# Design review: a nanobody against a Streptomyces peptidase inhibitor

The target is a peptidase inhibitor from a Streptomyces species, or possibly one domain of that protein.

Target sequence: MTFAVGGVMTTGTAASASTAGQADHGCESGWVCIYQGWEEWAASTPEHKYYRYGTYKFYNEFDIHMAFNNQTGGAKAYLCRNSNGTNCDKLLVADGVYSVNLTPYNSIKLTP

Starting nanobody, numbered sequentially like the target: EVQLVESGGGLVQAGGSLRLSCVASGITLDGNLVAWYRQPPGNERDWVATIWNDRPRYADSVKGRFTVSRDNAKNTLYLQMNSLEPEDTATYYCWDARYDIWGQGTLVTVSS

This is the structural model for those sequences.
Amino acid sequence: MTFAVGGVMTTGTAASASTAGQADHGCESGWVCIYQGWEEWAASTPEHKYYRYGTYKFYNEFDIHMAFNNQTGGAKAYLCRNSNGTNCDKLLVADGVYSVNLTPYNSIKLTP
Amino acid sequence: EVQLVESGGGLVQAGGSLRLSCVASGITLDGNLVAWYRQPPGNERDWVATIWNDRPRYADSVKGRFTVSRDNAKNTLYLQMNSLEPEDTATYYCWDARYDIWGQGTLVTVSS
């Protein structure tokens, strides 16, 4: 006997296909995302996505990028000039979308 | 020629209201991510509000007091600022993310 077909509670299919790409520009709730530029933003194809608190090094990230802080709970993201997450002089606040020149930055740090 | 032109700035008493306008020419704002930033005297340019399509987002410092909107027929971005505080004193800039262009800014001064 096959299980019920018309169930509106088939969460796995609906959740994976339609929500992430359109609602968040490829940046789910709780994440911080970096895009090469407008075309990647419009296509919902972030170059980098970060979730856990900590420091993430950049490798060869130059020139203007778009950044989207979709974190929750007042969490913060900082652009840092040192690769170890120190010398952080650009705060990306939650819900913000930014145009940032990444050339002088060598890491991004996510904090509560 | 592509340009963004802000207007509506001025001197206002604390608790007052202003509406800023950003008129675009040479591009269409519909379908683009557009934002308001502000630069307080002696400080860096800070994000205030973003809108794309019908989805506004706000910095925590202005939530509940500022409203961003877009009139596609007039190709104009608006910022309604209510309950103004002296800390809102800044030059306000309009930004279009698709073309990475800024307006010249409009000065808002909030007196106590």
């Amino acid at each position: 006997m096959t299980f019920a077909v018309g169930g509106v509670m088939t969460t796995g299919t609906a959740a994976s296909a339609s929500t992430a790409g359109q609602a968040d520009h490829g940046c789910e709730s709780g994440w911080v995302c970096i895009y090469q530029g407008w075309e990647e933003w419009a296509a919902s194809t972030p170059e980098h996505k970060y979730y856990r608190y900590g420091t993430y090094k950049f490798y060869n990230e130059f020139d203007i990028h778009m950044a989207f802080n979709n974190q929750t709970g007042g969490a913060k993201a900082y652009l840092c000039r040192n690769s170890n997450g120190t010398n952080c002089d650009k705060l990306l606040v939650a819900d913000g979308v930014y145009s940032v020149n990444l050339t002088p930055y060598n890491s991004i740090k996510l904090t509560p | 020629e592509v340009q963004l032109v802000e207007s509506g700035g001025g001197l206002v008493q604390a608790g007052g209201s202003l509406r800023l306008s950003c008129v675009a020419s040479g591009i269409t704002l519909d379908g683009n991510l557009v934002a308001w930033y502000r630069q307080p005297p002696g400080n860096e340019r800070d994000w205030v509000a973003t809108i794309w399509n019908d989805r506004p987002r706000y910095a925590d410092s202005v939530k509940g007091r500022f409203t961003v909107s877009r009139d596609n027929a007039k190709n104009t971005l608006y910022l309604q600022m209510n309950s103004l505080e002296p800390e809102d004193t800044a030059t306000y800039y309009c930004w279009d993310a698709r073309y990475d262009i800024w307006g010249q800014g409009t000065l808002v001064t909030v007196s106590s």

All structures and binding changes described here were computed, not observed in an experiment.

## CDR2 and the surface around the target's Asp95

Trial 1 changed the binder's arginine 57 to valine and aspartate 100 to tyrosine, a pair predicted to be unfavorable for binding. In the starting design, which served as the reference, Arg57 in CDR2 lay against the target's Phe68 and formed a salt bridge with its Asp95. Asp100 in CDR3 hydrogen-bonded to the target's Ser99. Valine cannot form a salt bridge, and tyrosine holds its polar group much farther out than aspartate. The variant had no reliable pose, and either edit could have been responsible.

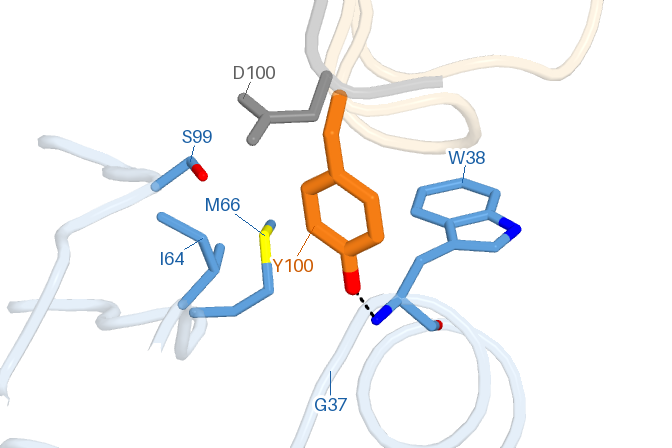
Aspartate 100 to tyrosine near the target's Trp38, Ile64, Met66 and Ser99, with the old side chain gray, the new one orange and target residues blue. Here and below, any dashes link polar atoms that lie close in one sampled model; the discussion ignores those that don't recur across predictions.

Trial 2 changed arginine 57 to asparagine and arginine 98 to leucine. Relative to the reference, the predicted interaction was weaker. Asparagine is polar but lacks the length and charge that suited Arg57 to the target's Asp95. In CDR3, Arg98 had rested on the target's Trp38, whose ring can favor a nearby positive charge that leucine does not offer. No dependable placement emerged to show which loss mattered more.

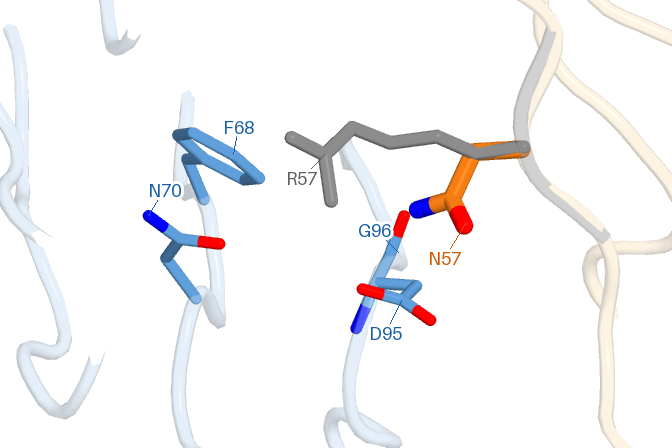
Arginine 57 to asparagine, overlaid on the reference pose beside the target's Phe68, Asn70 and Asp95.

Trial 3 changed leucine 29 to isoleucine in CDR1 and proline 56 to alanine in CDR2. Following these edits, predicted binding was enhanced. Neither position held a steady contact with the target before or after, although the binder's Trp95 gained packing against the target's Tyr98. Removing proline may have freed the backbone next to Arg57, but the contacts did not establish a cause or separate the edits. Both were carried forward in the new reference.

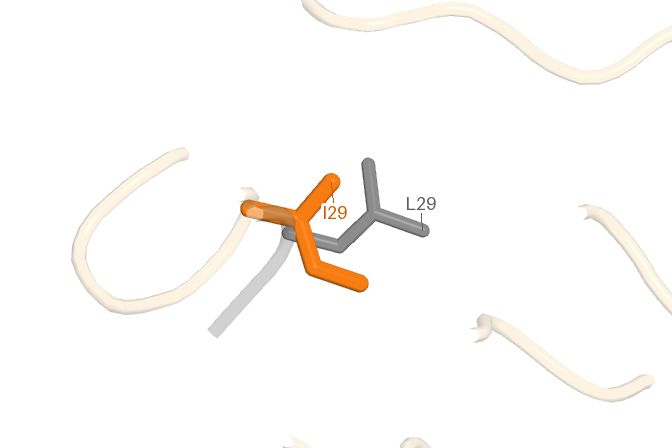
Leucine 29 to isoleucine, with no target residue near enough to be drawn.

Trial 4 changed arginine 55 to tryptophan and arginine 57 to glycine. This variant was predicted to be much less able to bind. In the updated reference, these CDR2 arginines each formed a salt bridge with the target's Asp24. Arg57 also paired with the target's Asp95, packed against its Phe68 and hydrogen-bonded to its Asn70. The edits stripped positive charge from a loop facing acidic residues, which plausibly explains why no convincing complex was found.

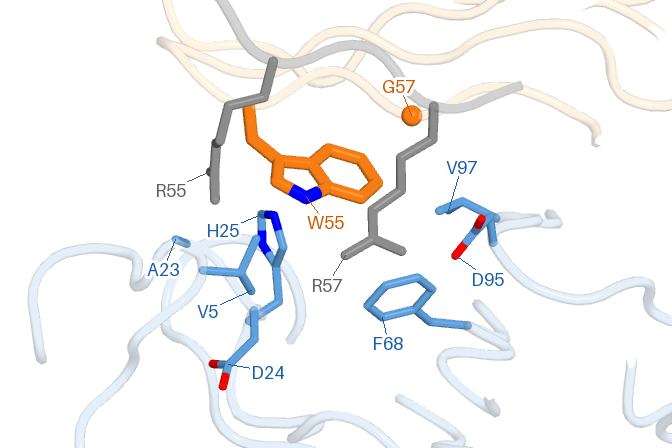
Arginine 55 to tryptophan and arginine 57 to glycine, with the target's Asp24, His25, Phe68 and Asp95.

Trial 5 made the edit arginine 57 to valine alone, and it was computed to be unfavorable for binding. The pose became uncertain, and this time the loss belonged to one position. A short hydrocarbon side chain cannot reproduce arginine's salt bridges to the target's Asp24 and Asp95 or its hydrogen bond to Asn70. A need for length and positive charge here would also fit the variants carrying asparagine and glycine.

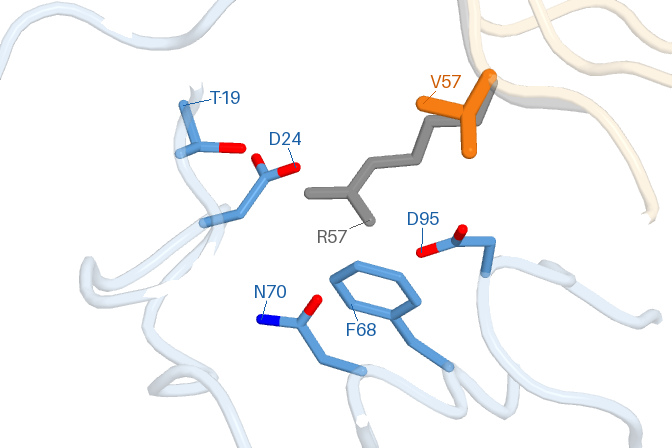
Arginine 57 to valine, overlaid on the reference pose near the target's Asp24, Phe68, Asn70 and Asp95.

## The loops around the target's Trp38 and Trp41

Trial 6 changed leucine 33 to phenylalanine and tryptophan 52 to tyrosine. Compared with the reference, the modelled interaction was far weaker. Leu33 in CDR1 had nestled among the target's Trp38, Trp41 and Val97, while Trp52 in CDR2 lay against its His25. Both replacements were chemically conservative, yet the binder had no trustworthy pose. A rigid phenyl ring may have crowded the leucine's site, or tyrosine may have covered the histidine less well.

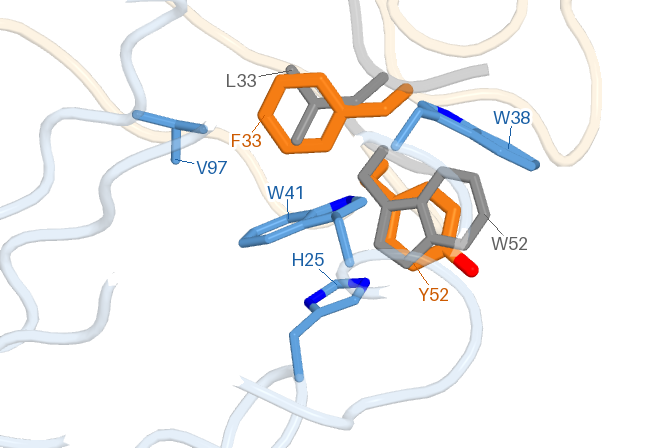
Leucine 33 to phenylalanine and tryptophan 52 to tyrosine, with the target's His25, Trp38, Trp41 and Val97.

Trial 7 changed glycine 31 to serine and arginine 98 to histidine, after which predicted binding was sharply reduced. Gly31 in CDR1 had only grazed the target's Trp38, whereas Arg98 packed against it. Histidine is shorter than arginine and mostly uncharged, and serine restricts a backbone that glycine leaves flexible. Either could have disturbed the fit around that ring, but the pose was too uncertain to tell.

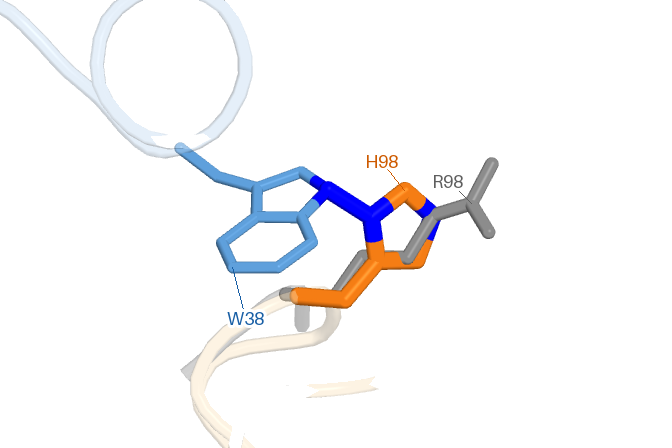
Arginine 98 to histidine beside the target's Trp38.

Trial 8 changed tyrosine 58 to phenylalanine and alanine 97 to glycine. The variant was expected to be less able to bind. Position 58 in CDR2 brushed the target's Asp95 with either ring. Ala97 in CDR3 had packed against the target's Trp38 and Met66, but glycine made only glancing contact with them, and the binder shifted. The missing methyl group was the likelier cause, although it was not tested alone.

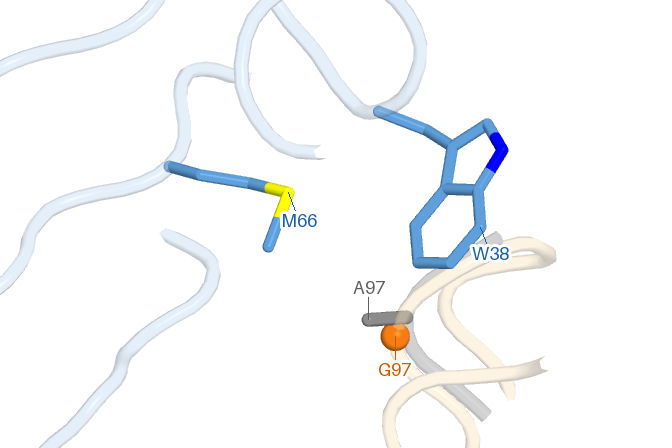
Alanine 97 to glycine beside the target's Trp38 and Met66.

Trial 9 changed arginine 98 to glutamate and aspartate 100 to arginine, a combination predicted to be strongly unfavorable for binding. It reversed the charges at these CDR3 positions and left no credible pose. Glutamate is a poor partner for the electron-rich face of the target's Trp38. Arginine, a long hydrogen-bond donor, was unlikely to reproduce aspartate's bond to the target's Ser99. Preserving the loop's net charge was apparently not enough.

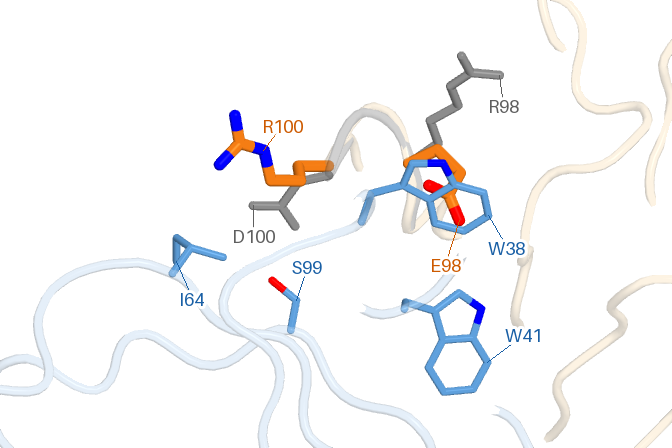
Arginine 98 to glutamate and aspartate 100 to arginine, overlaid on the reference pose near the target's Trp38 and Ser99.

Trial 10 changed leucine 33 to methionine and aspartate 100 to methionine. Against the reference, the computed interaction was much weaker. Methionine kept position 33 hydrophobic but lacked the branched shape that had fitted the target's Trp38, Trp41 and Val97. At position 100, it gave up the carboxylate suited to the target's Ser99. The complex could not be modelled with confidence, and the two effects remained entangled.

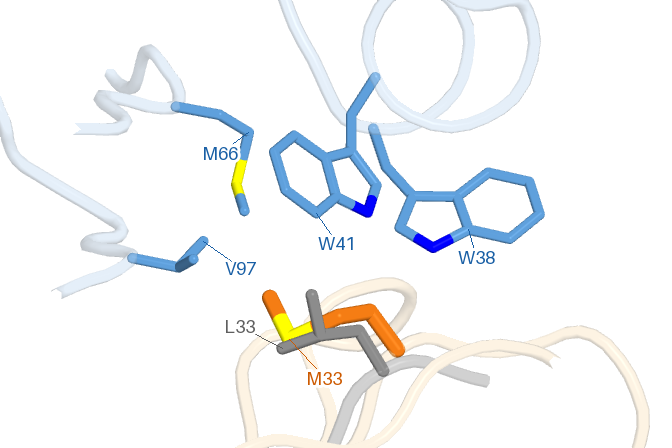
Leucine 33 to methionine among the target's Trp38, Trp41, Met66 and Val97.

Trial 11 changed aspartate 54 to leucine and arginine 98 to glutamate. Following these edits, predicted binding fell steeply. Asp54 in CDR2 had no lasting contact with the target, while Arg98 had rested on its Trp38. As in trial 9, a variant with glutamate at 98 had no reliable pose. This added to the suspicion that negative charge is unwelcome there, though an indirect effect of Leu54 could not be excluded.

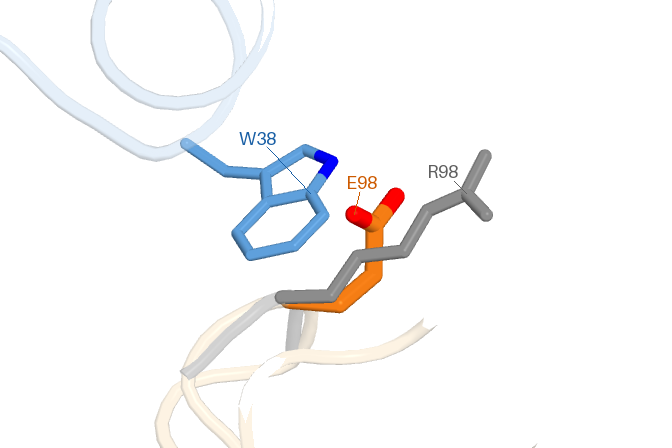
Arginine 98 to glutamate, overlaid on the reference pose beside the target's Trp38.

Trial 12 changed arginine 98 to lysine, which was predicted to leave the binder about as able to bind as before. Lysine packed against the target's Trp38 just as arginine had. The two share a long aliphatic stem and a positive tip, a combination that leucine, histidine and glutamate lack, so these features may matter more than arginine's particular head group. The reference kept Arg98.

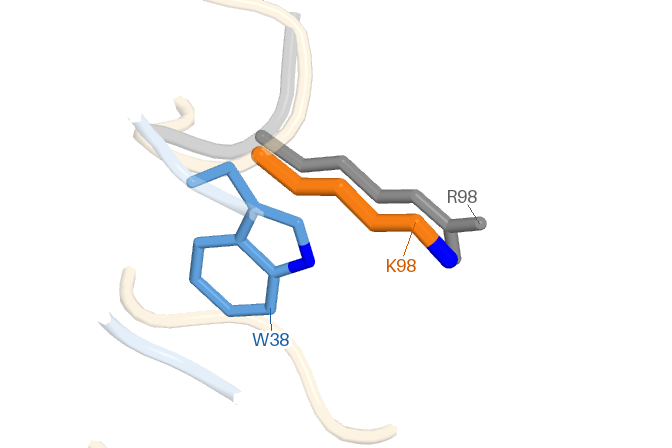
Arginine 98 to lysine beside the target's Trp38.

## CDR1, CDR2 and the region around the target's Val97

Trial 13 changed valine 34 to leucine, an edit predicted to be favorable for binding. Neither side chain at this CDR1 position made steady contact with the target, so the contacts did not explain the gain. Leucine may have packed better within the nanobody and steadied the neighboring Leu33. The edit joined Ile29 and Ala56 in the reference.

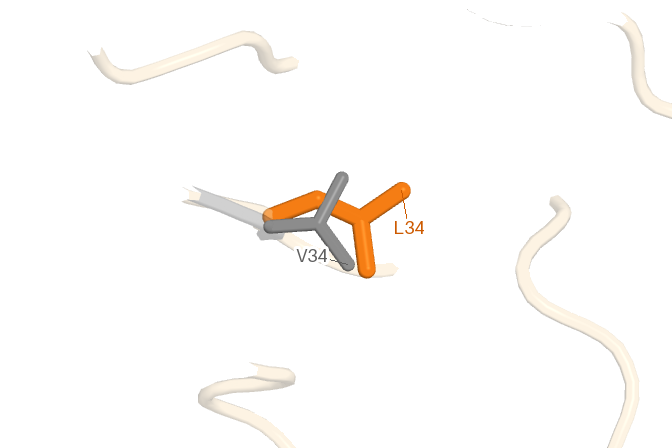
Valine 34 to leucine, with no target residue within drawing range.

Trial 14 changed leucine 33 to valine. Relative to the reference, the predicted interaction was far weaker. The shorter valine still met the target's Val97 but no longer reached its Trp38 or Trp41. The losses extended into the binder's framework: Tyr37 lost its hydrogen bond to the backbone of the target's Val97 and its packing on Tyr98, and Trp47 lost contact with the target's Asp95. This single edit suggested that Leu33 helps seat the wider interface, and that being hydrophobic is insufficient without the reach to fill the site.

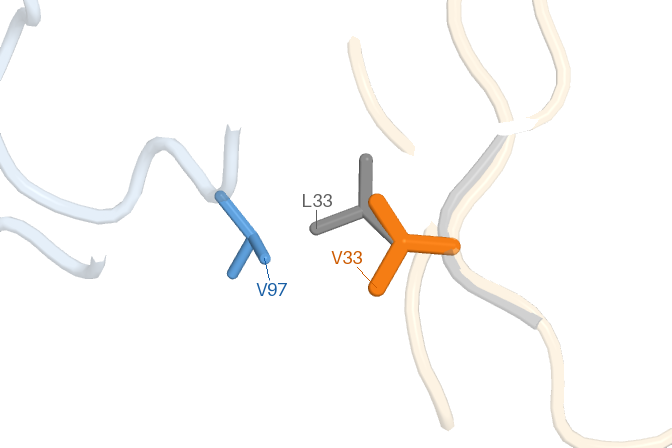
Leucine 33 to valine near the target's Val97, with the earlier binder overlaid on the new pose.

Trial 15 changed asparagine 32 to tyrosine and alanine 97 to lysine, and modelled binding was greatly reduced. Asn32 had only skimmed the target's Trp38, while Ala97 fitted against its Trp38 and Met66. Both edits added bulk beside the same tryptophan, and lysine brought charge into a hydrophobic spot. Crowding was a reasonable inference, though there was no firm pose to confirm it.

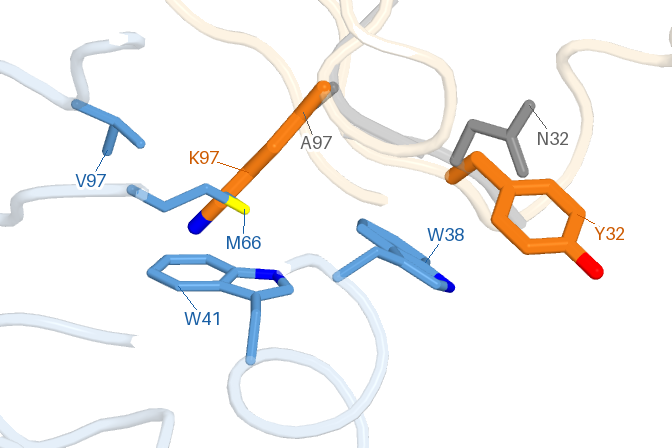
Alanine 97 to lysine and asparagine 32 to tyrosine, overlaid on the reference pose near the target's Trp38, Trp41 and Met66.

Trial 16 changed asparagine 53 to glycine and arginine 55 to glutamate. This variant was predicted to be much better able to bind. Neither CDR2 residue had a steady contact in the reference, where Arg55's earlier salt bridge to the target's Asp24 was no longer evident. After the edits, Gly53 still had none and Glu55 lightly touched the target's Ala23. Elsewhere, the binder's Thr50 gained packing against the target's Val97, while Arg57 lost its packing on the target's Phe68.

These modest changes did not account for so large a gain. Glycine may have eased the CDR2 turn, but neither edit could be credited alone. Both were carried into the reference.

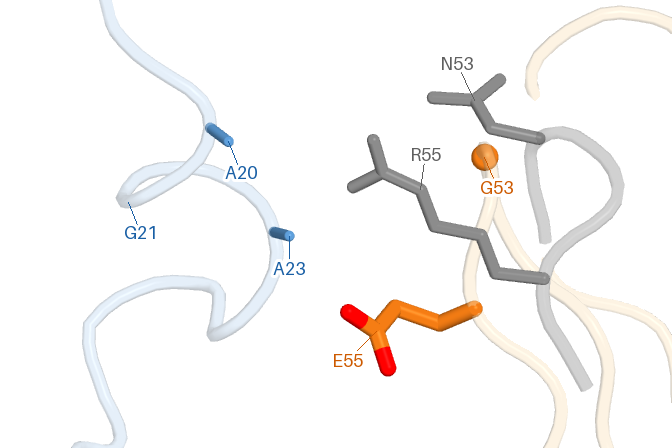
Arginine 55 to glutamate and asparagine 53 to glycine, near the target's Ala20, Gly21 and Ala23.

Trial 17 changed asparagine 32 to glycine and leucine 33 to glutamate, a pair computed to be highly unfavorable for binding. No dependable complex was found. Glutamate put a carboxylate where leucine had sat among the target's Trp38, Trp41 and Val97, and burying an unpaired charge is costly. Gly32 may also have loosened the loop, although Asn32's own contact with the target's Trp38 had been marginal.

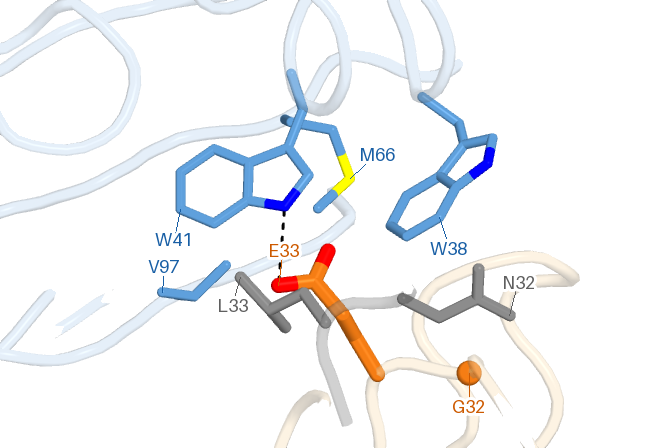
Leucine 33 to glutamate and asparagine 32 to glycine, with the target's Trp38, Trp41 and Val97.

Trial 18 changed glycine 31 to isoleucine and leucine 33 to glycine. Compared with the reference, the expected interaction was much weaker. The edits added a branched side chain where the binder had just grazed the target's Trp38, and removed the one that filled the space by its Trp38, Trp41 and Val97. The pose was unresolved. Since even valine had been a poor substitute at 33, the emptied site was a likely contributor.

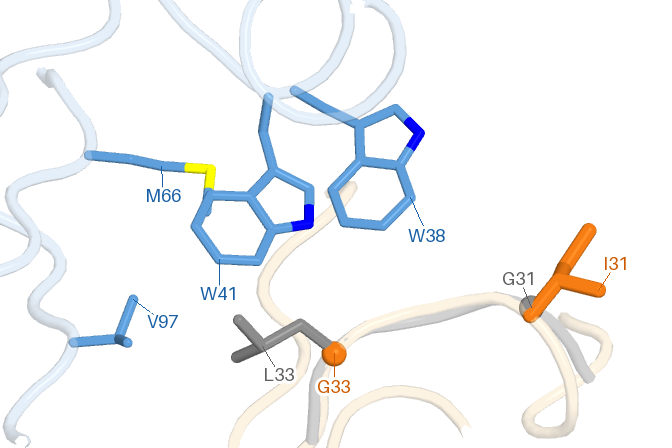
Leucine 33 to glycine and glycine 31 to isoleucine, overlaid on the reference pose near the target's Trp38, Trp41 and Val97.

Trial 19 changed threonine 50 to serine, after which predicted binding was essentially unaltered. Without threonine's methyl group, this CDR2 position kept only a faint contact with the target's Val97. The binder's Trp52 gained packing against that same valine, which may have compensated. The reference kept Thr50.

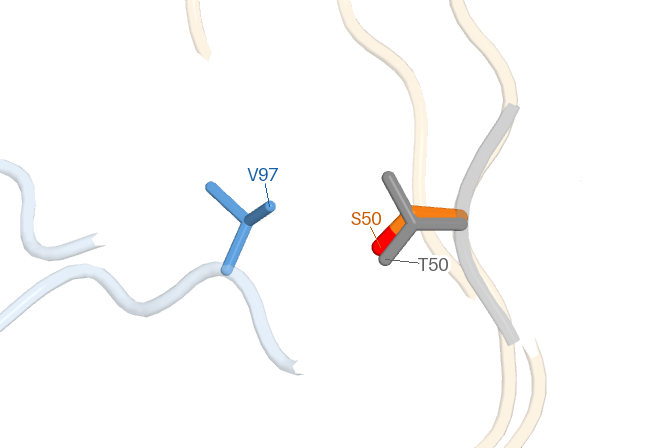
Threonine 50 to serine beside the target's Val97.

## The interface as a whole

The best design was the one from trial 16, with a confidently modelled interface and predicted binding far better than at the start. It carried leucine 29 to isoleucine, valine 34 to leucine, asparagine 53 to glycine, arginine 55 to glutamate and proline 56 to alanine.

Final sequence: EVQLVESGGGLVQAGGSLRLSCVASGITIDGNLLAWYRQPPGNERDWVATIWGDEARYADSVKGRFTVSRDNAKNTLYLQMNSLEPEDTATYYCWDARYDIWGQGTLVTVSS

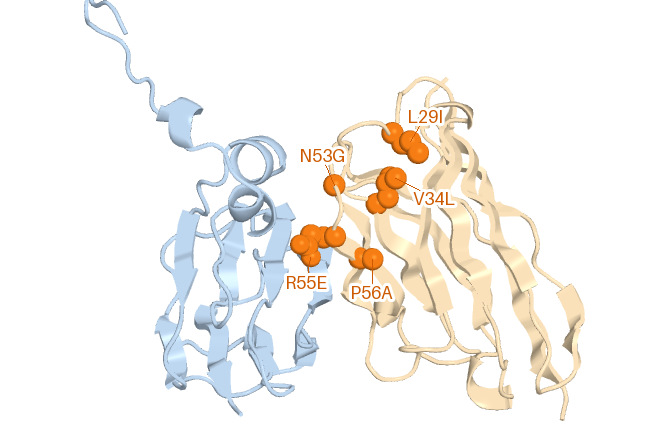
The final complex, with the target pale blue, the binder pale orange and side chains that differ from the start as orange spheres.

The predictions favor a binder that closely fits the target's hydrophobic patch of Trp38, Trp41, Met66 and Val97. Leucine at binder position 33 had the strongest support, since every variant replacing it fared far worse, though only valine was tested alone. Position 97 appears to need a small nonpolar side chain such as alanine. Position 98 appears to suit a long, positive one against the target's Trp38, with arginine and lysine about equal.

Among the polar contacts, the predictions favor arginine at binder position 57, which in the final design paired with the target's Asp95 and hydrogen-bonded to its Asn70. Aspartate at 100 is worth keeping for the target's Ser99, although it was only ever replaced alongside another edit.

The binder's Tyr37, Trp47 and Trp95 lined the target's stretch from Val93 to Ser99, and its Lys63 formed a salt bridge with the target's Asp95. None of these was edited, so their importance rests on the modelled structure. The binder's Trp52 covered the target's His25, Trp41 and Phe68 and hydrogen-bonded to the backbone of its Ala23, while position 50 tolerated either threonine or serine.

The predictions argue against resizing or charging position 33, removing the charge at 57, enlarging or deleting the side chain at 97, and placing an acid at 98. They favor preserving those contacts and varying the nearby CDR1 and CDR2 residues that touch the target little or not at all, where all the retained edits lay.